The target is a glutaredoxin domain-containing protein from Bacillales.

Target sequence: MSKQVIVYSADGCVECTYVKQMLENEGIAFEVRDVLKNREYQKEVEKFGFMGIPVTVLGDRAVKGFNPDLKEIVELAKG

Starting antibody Fv, numbered sequentially along each chain: VH: QVQLVESGGGVVQPGRSLRLSCAASGFTSSKGEFHWVRQAPGKGLEWVAVILLQLPATSYIESVKGRFTISRDNSKNTLYLQMNSLRVEDTAVYYCALDYERNGQTLLNWGQGTLVTVSS VL: DVVMTQSPLSLAVTLGQPASISCRSTQSLLDSDGDALLNWFQQRPGQSPRRLIYKASNRDSGVPDRFSGSESGTDFTLKISRVEAEDVGLYYCMQDRNIEQTFGQGTKVEIK

Co-folded model of the target and the binder:
């Protein structure tokens, strides 16, 4: 399974900015997948069952939005 | 059906601002894209900017980043292009264009265009 | 950066004769479904662009069947089987494999 945190994102997304800032503050490396740069990234988000961004992924875990569920991803990424 | 009408073009001096509007009617989809595309006199089509309907995402051609802002007002079904720090090379007819149903049944509608002339 | 290159840039055709316009992409335009996301547009004098072809070979609604599109790898072709007077204008290919679209330079079609 991937050990890289992935953030599906786009410019102009305030919640996306919050997620990326939180991961930076936690010292967690992540890959950004900009849904406007590649139509396949939007399809990847939809395969997780979401219709929007941000979506934060580590292995099998996916969290939509900026909310407390992100703590699980942070703990796993540090762990 | 879907109709797009641009407005707000005019003649302005370099360094000034304009705000273009694109009024959409007959459109009810929650998924798709609004684009601005421009065409300088006697030249080809150049993509300028996009805003998605379904999520808060925008993108711009490099030459306008930091100067142009695309936005929309869903309550009025209207697309905007705020153009600041205008340059002579921004002179063009500006079209708004709508694309939705990307999965092979894309309906792409264009407005009539609005002329922006940047001249001293 | 996806660059679209059209050829020829200008084409003079006798009424009733075929016309062919080529477009080449610097990158594959295939999506995950295997569709090439290449479009052809027509712009008649003084008018807005109109889509003719999407996904390389599908005619848009109301487009005459004398227009057809085809693909071979990253090479794309728009054909007009018998040119009519109303076909005068500019023709563009455009990729939307990326949401940041790019257009070819355009091909001017005239009747000689």
């Amino acid at each position: 399974m991937s050990k890289q945190v992935i953030v599906y994102s786009a410019d102009g997304c305030v919640e996306c900015t919050y997620v990326k800032q939180m991961l930076e503050n936690e010292g967690i490396a992540f890959e950004v997948r900009d849904v406007l740069k590649n139509r396949e990234y939007q399809k990847e988000v939809e395969k997780f069952g979401f219709m929007g961004i941000p979506v934060t992924v580590l292995g099998d875990r996916a969290v939509k939005g900026f909310n407390p569920d992100l703590k699980e991803i942070v703990e796993l990424a540090k762990g | 059906q879907v109709q797009l009408v641009e407005s707000g073009g005019g003649v302005v001096q370099p360094g000034r601002s304009l705000r273009l509007s694109c009024a959409a009617s007959g459109f009810t989809s929650s998924k798709g894209e609004f684009h601005w595309v421009r065409q300088a006199p006697g030249k080809g089509l150049e993509w300028v900017a996009v805003i998605l309907l379904q999520l808060p995402a925008t993108s711009y051609i490099e030459s306008v980043k930091g100067r142009f802002t695309i936005s929309r007002d869903n309550s009025k079904n209207t697309l905007y292009l705020q153009m600041n720090s205008l340059r002579v090379e921004d002179t063009a007819v500006y079209y708004c264009a709508l694309d939705y149903e990307r999965n092979g049944q894309t309906l792409l509608n264009w407005g009539q265009g609005t002329l922006v002339t940047v001249s001293s | 950066d996806v660059v679209m290159t059209q050829s020829p840039l200008s084409l003079a055709v006798t009424l009733g004769q075929p016309a062919s316009i080529s477009c080449r992409s610097t990158q594959s335009l295939l999506d995950s479904d295997g569709d090439a996301l290449l479009n052809w547009f027509q712009q008649r004098p003084g008018q807005s662009p109109r889509r003719l072809i999407y996904k390389a070979s599908n005619r848009d609604s109301g487009v005459p069947d004398r227009f057809s599109g085809s693909e071979s790898g990253t090479d794309f072709t728009l054909k007009i089987s018998r040119v009519e007077a109303e076909d005068v204008g500019l023709y563009y290919c455009m990729q939307d494999r990326n949401i940041e679209q790019t257009f070819g330079q355009g091909t001017k079609v005239e009747i000689k």

All structures and binding outcomes here are computed predictions, and none has been measured in an assay.

## Variant 1: VL S32A and L37F

The template, the best design so far, is initially the starting antibody. In CDR-L1, VL Ser32 hydrogen-bonds to target Glu40 through both backbone and side chain, and VL Leu37 grazes target Arg39. In the presence of S32A and L37F, predicted binding appears unaffected. VL Ala32 keeps the backbone bond, and VL Phe37 packs against Arg39. The serine hydroxyl may be dispensable, or the added packing may offset its loss. The template stands.

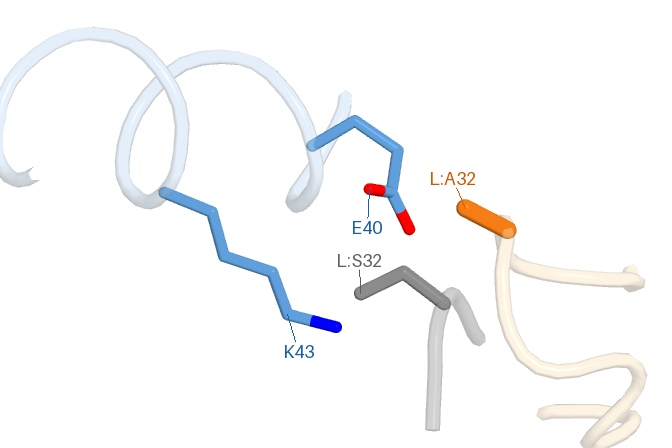
VL S32A near target Glu40 and Lys43, with the old side chain in gray, the new one in orange and target residues in blue. In every panel, a dashed line is a polar contact in that particular model; the text goes by what most predictions agree on, which may be fewer bonds.

## Variant 2: VH K31D and E33D

In CDR-H1, VH Lys31 forms a salt bridge with target Glu46, and VH Glu33 with target Arg39. With K31D and E33D introduced, predicted affinity holds steady. Neither aspartate makes a lasting contact, and VH Ala57 leaves target Leu36. The bridges may contribute little, perhaps because pairing charges means giving up favorable contact with water. Neither substitution is kept.

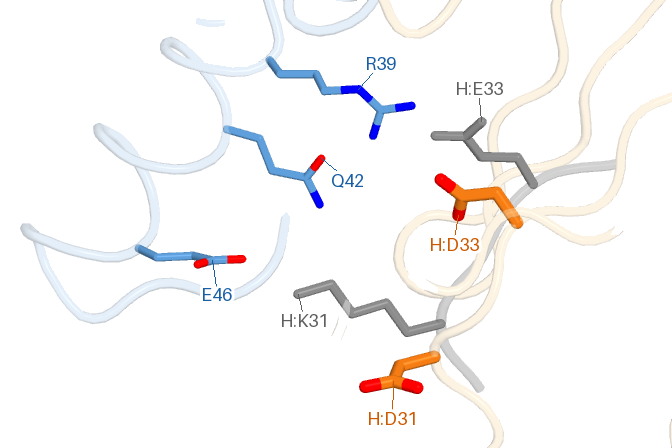
VH K31D and E33D with target Arg39, Gln42 and Glu46.

## Variant 3: VL S32N and D96T

VL Ser32 bonds to target Glu40, while VL Asp96 in CDR-L3 bonds through its backbone to target Arg39. When it comes to S32N and D96T, modelled binding stays about where it was. VL Asn32 bonds to and packs against Glu40, and VL Thr96 adds a side-chain bond to Arg39. These polar replacements seem to do equivalent work, and the template is unchanged.

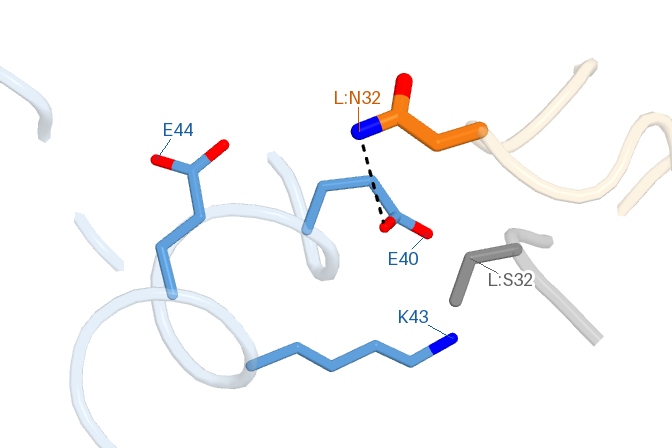
VL S32N beside target Glu40, Lys43 and Glu44.

## Variant 4: VH K31Y and T58R

VH Lys31 pairs with target Glu46, and VH Thr58 in CDR-H2 only brushes target Asp11 and Leu36. In the presence of K31Y and T58R, computed binding appears essentially unaltered. VH Tyr31 hydrogen-bonds to target Gln42 and Glu46 and rests against Met51, which may compensate for the lost bridge. VH Arg58 remains peripheral. Both are set aside.

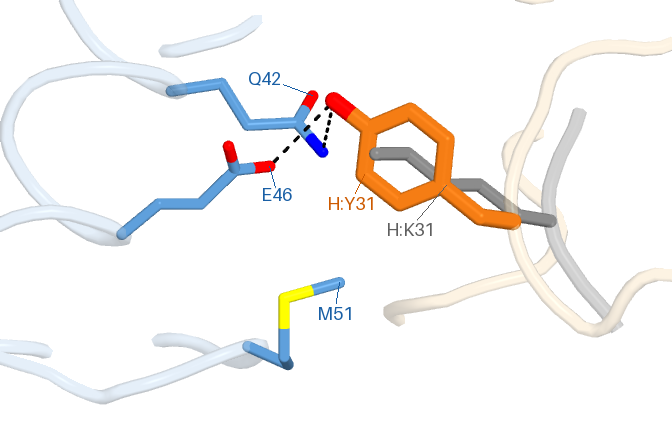
VH K31Y with target Gln42, Glu46 and Met51.

## Variant 5: VH S59E and VL S32R

VH Ser59 in CDR-H2 lies at the edge of target Leu36, and VL Ser32 bonds to target Glu40. With S59E and S32R introduced, predicted affinity falls sharply. The complex cannot be modelled reliably, so no contacts explain the result. Either long, charged side chain might fit poorly where a serine sat. The template remains.

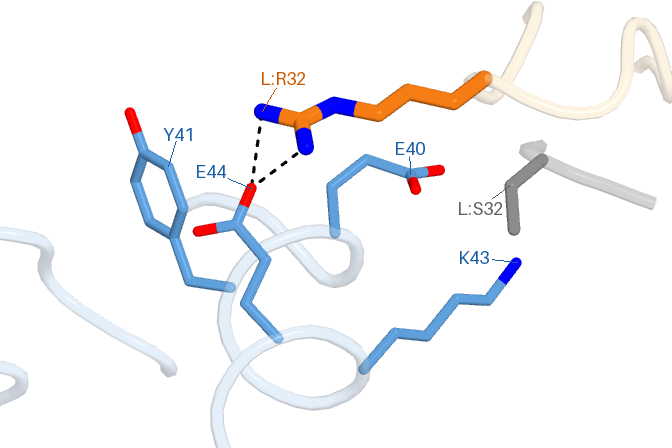
VL S32R among target Glu40, Tyr41, Lys43 and Glu44.

## Variant 6: VH L55P and S59Y

In CDR-H2, VH Leu55 packs against target Ile53, and VH Ser59 skims target Leu36. As for L55P and S59Y, predicted binding gets much worse, again without a trustworthy arrangement of the complex. Proline could distort the loop, or tyrosine could crowd Leu36. Both steep declines so far include a larger residue at VH 59, which is suggestive but does not isolate the cause. The pair is discarded.

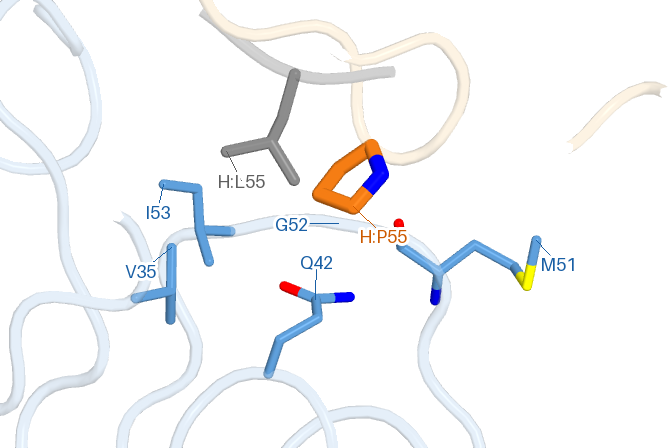
VH L55P near target Val35, Gln42, Met51, Gly52 and Ile53.

## Variant 7: VH E33P and VL N98D

VH Glu33 pairs with target Arg39, while VL Asn98 in CDR-L3 lightly touches target Lys37 and Arg39. In the presence of E33P and N98D, modelled binding appears unaffected. VH Pro33 hardly reaches Arg39, and VL Asp98 packs against Lys37. VH Leu55 gains target Val35, while VH Lys31 loses its bridge and VH Leu52 leaves target Leu36. The Glu33 bridge again looks dispensable. The template stands.

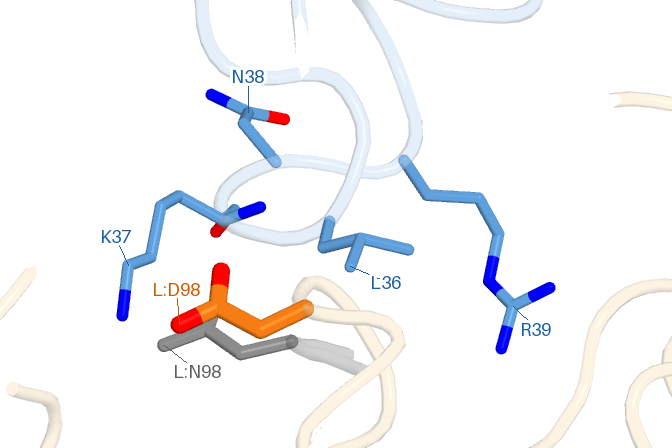
VL N98D alongside target Leu36, Lys37, Asn38 and Arg39.

## Variant 8: VH E33D and S59T

VH Glu33 bridges to target Arg39, and VH Ser59 grazes target Leu36. With E33D and S59T introduced, computed affinity holds steady. The shorter VH Asp33 scarcely meets Arg39, but VH Thr59 packs against Leu36, so a modest enlargement seems to fit here. Other contacts shift: VL Asn98 gains a backbone bond to Arg39, and VL Glu100 loses target Lys37. Neither substitution is carried forward.

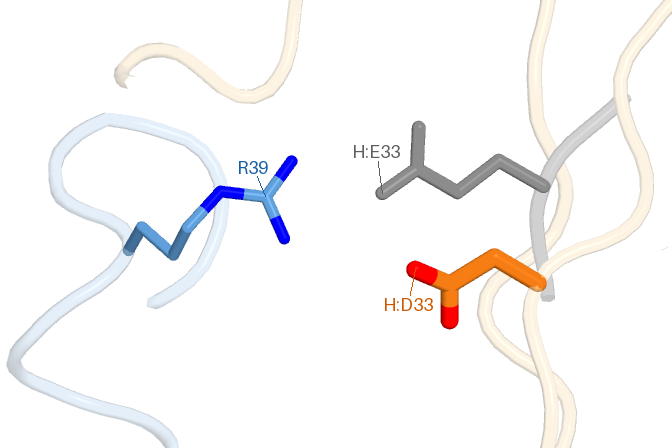
VH E33D and target Arg39.

## Variant 9: VH A57V and VL N98Q

VH Ala57 in CDR-H2 packs against target Leu36, and VL Asn98 just reaches target Lys37 and Arg39. When it comes to A57V and N98Q, predicted binding gets better. VH Val57 spans target Ala10, Leu36 and Ile53, and VH Ser59 settles against Leu36 as VH Leu52 leaves it. VL Gln98 packs against Lys37, bonds to its backbone, and uses its own backbone to bond to Arg39. Fuller hydrophobic packing and the longer amide's reach may both help. This variant becomes the template.

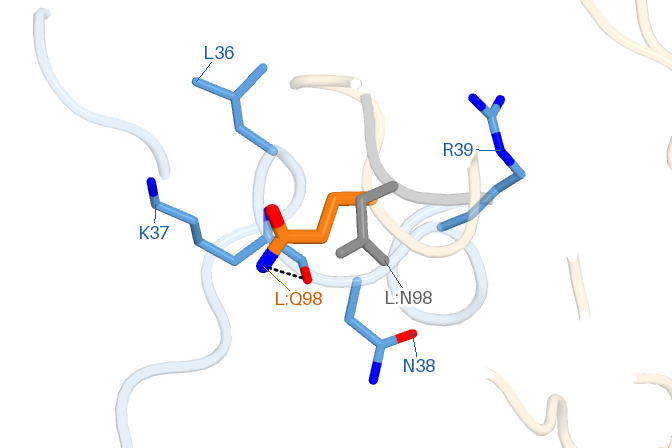
VL N98Q with target Leu36, Lys37, Asn38 and Arg39.

## Variant 10: VH L55K and V57E

VH Leu55 now packs against target Gln42 and Gly52, and VH Val57 against target Ala10, Leu36 and Ile53. In the presence of L55K and V57E, predicted binding appears diminished. VH Lys55 bridges to target Glu15 and bonds to the Ile53 backbone, but approaches the like charge of target Lys64. VH Glu57 retains only Ile53. Charges on this largely nonpolar patch probably cost more than the new bridge returns. The template is retained.

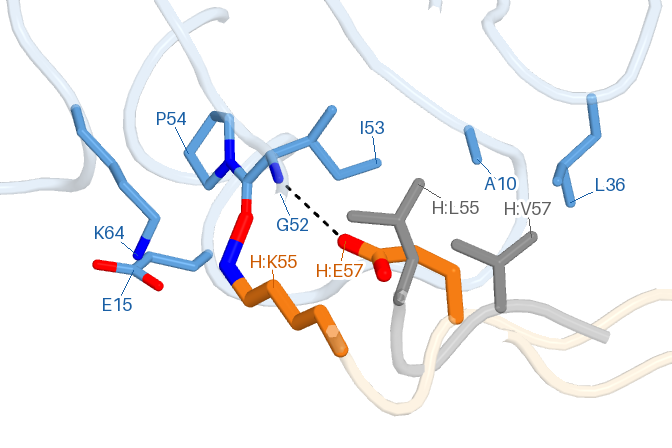
VH L55K and V57E with target Ala10, Glu15, Leu36, Gly52, Ile53 and Lys64.

## Variant 11: VH L52I and E101D

Neither VH Leu52 in CDR-H2 nor VH Glu101 in CDR-H3 contacts the target consistently in this template. With L52I and E101D introduced, modelled affinity holds steady. VH Ile52 brushes target Leu36, VH Asp101 stays unengaged, and VH Arg102 drifts near the like-charged target Arg39. Conservative changes at loosely engaged positions plausibly matter little. Neither is kept.

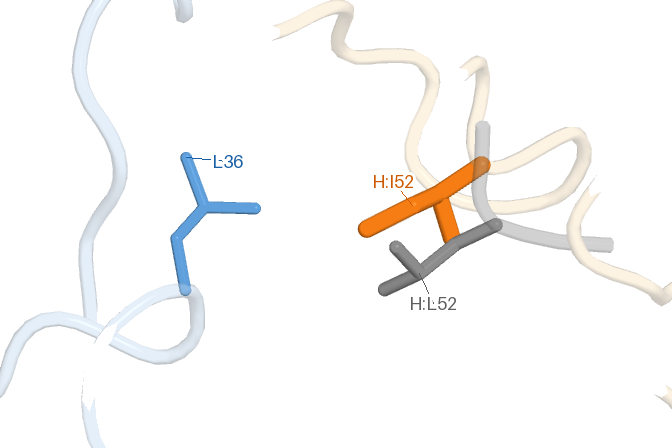
VH L52I near target Leu36.

## Variant 12: VH Q54L and VL R97F

VH Gln54 in CDR-H2 grazes target Gln42 and Met51. VL Arg97 in CDR-L3 hydrogen-bonds to target Asn38 and pairs backbone to backbone with target Arg39. As for Q54L and R97F, predicted binding gets better. VH Leu54 packs against target Glu46 and Met51, while VH Leu52 gains Gln42 and VH Leu55 gains Met51. VL Phe97 lies against Asn38 and preserves the backbone pairing. Added nonpolar contact, or removing a positive charge near target Lys37 and Arg39, could account for the gain. Both substitutions enter the template.

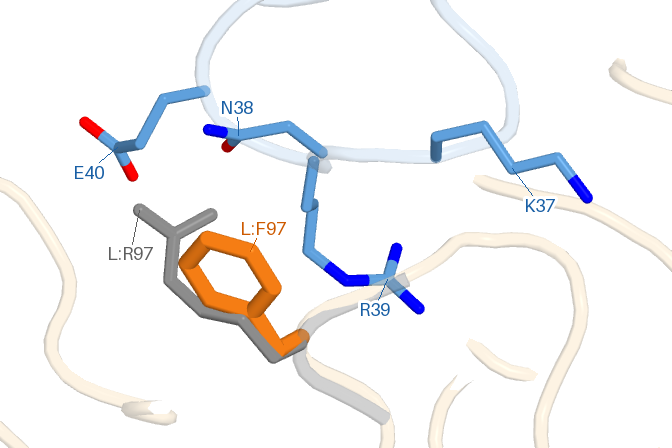
VL R97F beside target Lys37, Asn38, Arg39 and Glu40.

## Variant 13: VH L54G and V57A

VH Leu54 rests on target Glu46 and Met51, and VH Val57 on target Leu36 and Ile53. In the presence of L54G and V57A, computed binding appears greatly diminished. VH Gly54 and Ala57 hardly reach the target, and neighboring VH Leu52, Leu55 and Ser59 also lose packing. New contacts elsewhere, including a bridge from VL Asp31 to target Lys43, do not compensate. CDR-H2 seems to need nonpolar bulk, though glycine may also loosen the loop. The template stands.

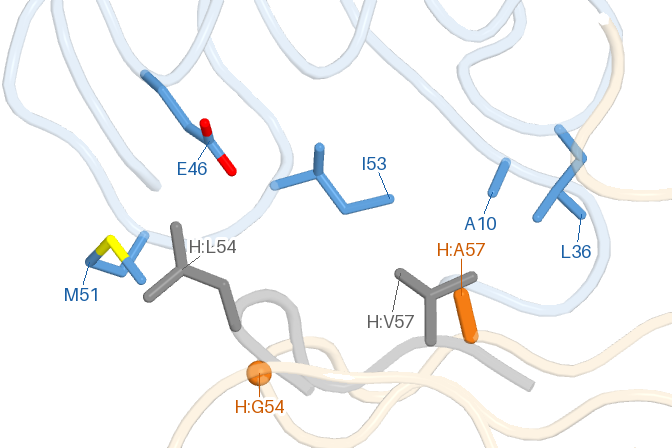
VH L54G and V57A with target Ala10, Leu36, Glu46, Met51 and Ile53.

## Variant 14: VL D96E and F97L

VL Asp96 and Phe97 both bond through their backbones to target Arg39, and Phe97 packs against target Asn38. With D96E and F97L introduced, predicted affinity holds steady. VL Glu96 adds a salt bridge to Arg39, and VL Leu97 reproduces the phenylalanine's contacts, so an aromatic ring seems unnecessary. CDR-H2 gains packing, while VL Gln98 and Glu100 lose bonds to the target backbone, perhaps evening the balance. The template is unchanged.

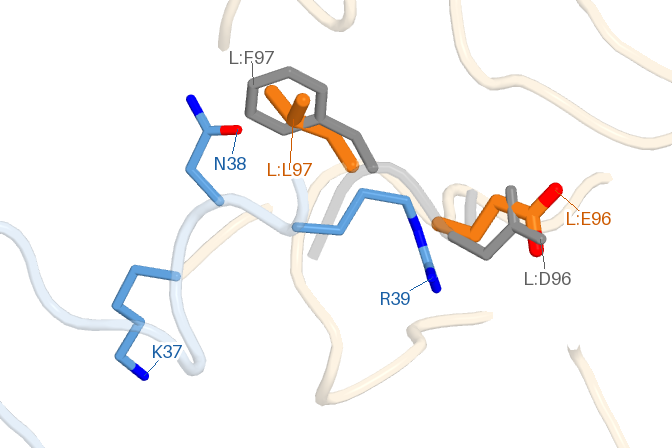
VL D96E and F97L with target Lys37, Asn38 and Arg39.

## Variant 15: VH K31I and VL F97L

VH Lys31 by now only grazes target Glu46, while VL Phe97 packs against target Asn38 and pairs with the Arg39 backbone. When it comes to K31I and F97L, modelled binding gets better. VH Ile31 packs against target Lys43 and Glu46, whose side chains offer nonpolar stems. VH Leu54 gains packing and a backbone bond with target Gln42, and VH Leu55 reaches target Val35. VL Leu97 keeps the old contacts, though VL Gln98 and Glu100 again lose bonds. Since F97L brought no gain alongside D96E, Ile31 is the likelier contributor, although it is not tested alone. This becomes the template.

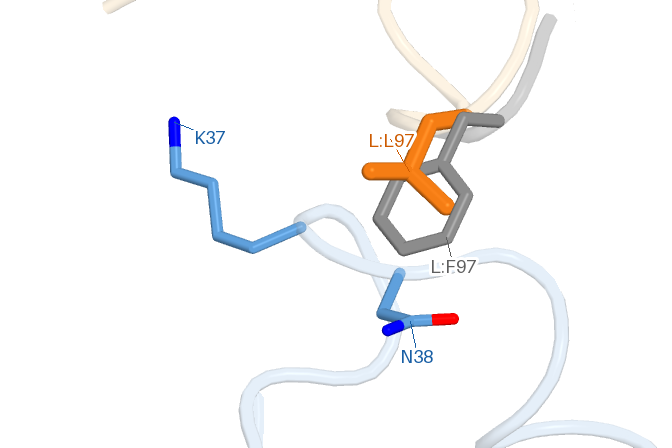
VL F97L near target Lys37 and Asn38.

## Variant 16: VL L37Y and I99Y

VL Leu37 packs against target Arg39. VL Ile99 in CDR-L3 packs against target Leu36 and Arg39 and pairs with the Leu36 backbone. In the presence of L37Y and I99Y, predicted binding appears diminished. VL Tyr37 adds hydrogen bonds to target Glu40 and Lys43, and VL Tyr99 extends to target Gln42. However, VH Leu52 loses Gln42, VH Leu54 loses its bond to it, and VH Ile31 leaves target Glu46. The added bulk may displace VH from the helix. Neither substitution is kept.

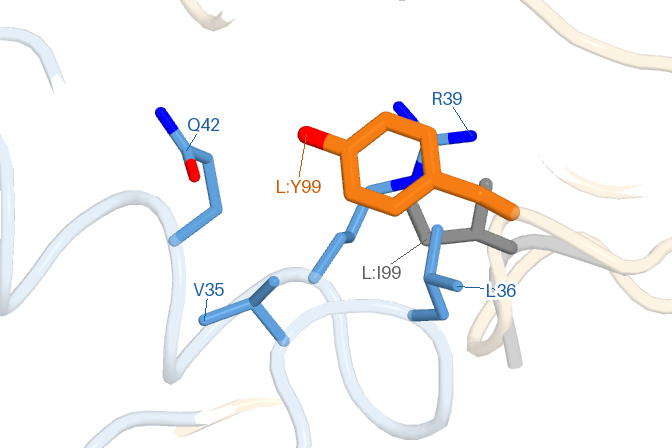
VL I99Y with target Val35, Leu36, Arg39 and Gln42.

## Variant 17: VH T58I and VL I99Y

VH Thr58 skims target Leu36, and VL Ile99 holds target Leu36 and Arg39. With T58I and I99Y introduced, computed affinity falls. VH Ile58 stays peripheral, VL Tyr99 hydrogen-bonds to target Gln42, and the same VH contacts disappear as in variant 16. The repeated pattern points to the shared tyrosine, which probably competes with CDR-H2 for Gln42. The template stands.

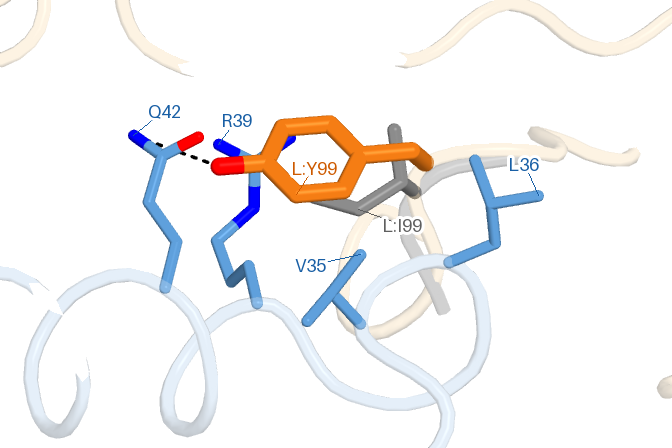
VL I99Y shown with target Val35, Leu36, Arg39 and Gln42.

## The final design and the target's preferences

The best design is variant 15, which differs from the start by VH K31I, Q54L and A57V and VL R97L and N98Q. It is predicted to bind far better than the starting antibody, and its interface is modelled with confidence.

Final sequence: VH: QVQLVESGGGVVQPGRSLRLSCAASGFTSSIGEFHWVRQAPGKGLEWVAVILLLLPVTSYIESVKGRFTISRDNSKNTLYLQMNSLRVEDTAVYYCALDYERNGQTLLNWGQGTLVTVSS VL: DVVMTQSPLSLAVTLGQPASISCRSTQSLLDSDGDALLNWFQQRPGQSPRRLIYKASNRDSGVPDRFSGSESGTDFTLKISRVEAEDVGLYYCMQDLQIEQTFGQGTKVEIK

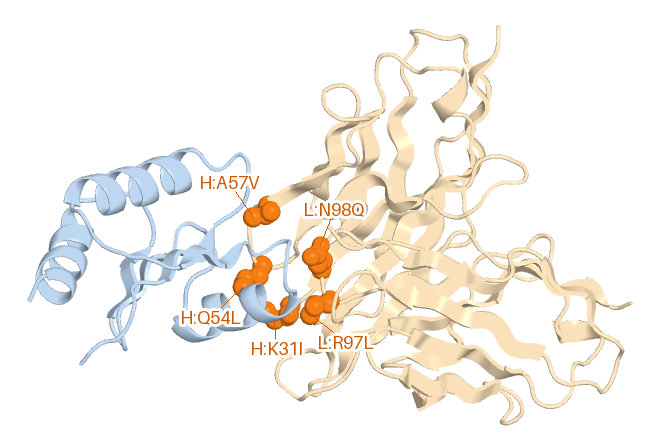
The whole final complex, with the target in pale blue, the binder in pale orange and side chains that differ from the start as orange spheres.

The predictions chiefly favor medium-sized nonpolar side chains on CDR-H2. VH Leu54, Leu55 and Val57 together cover target Ala10, Val35, Leu36, Met51, Gly52 and Ile53, and reach Gln42 and Glu46 on the helix. VH Ile31 extends this packing along target Lys43 and Glu46.

On the VL side, they favor preserving the CDR-L3 backbone bonds to target Leu36 and Arg39. Leucine or phenylalanine suits VL 97 against target Asn38, glutamine suits VL 98 against target Lys37, and isoleucine suits VL 99. Salt bridges, including those from VH Glu33, VH Asp99 and VL Asp96 to target Arg39, accompany this packing, but variants that add or remove a bridge often show little predicted change.

The predictions disfavor shrinking VH 54 and 57 together, charging VH 55 and 57 together, and placing tyrosine at VL 99. With less certainty, they favor keeping VH 59 small and avoiding proline at VH 55 and arginine at VL 32. A new contact appears most useful when it leaves the surrounding packing intact.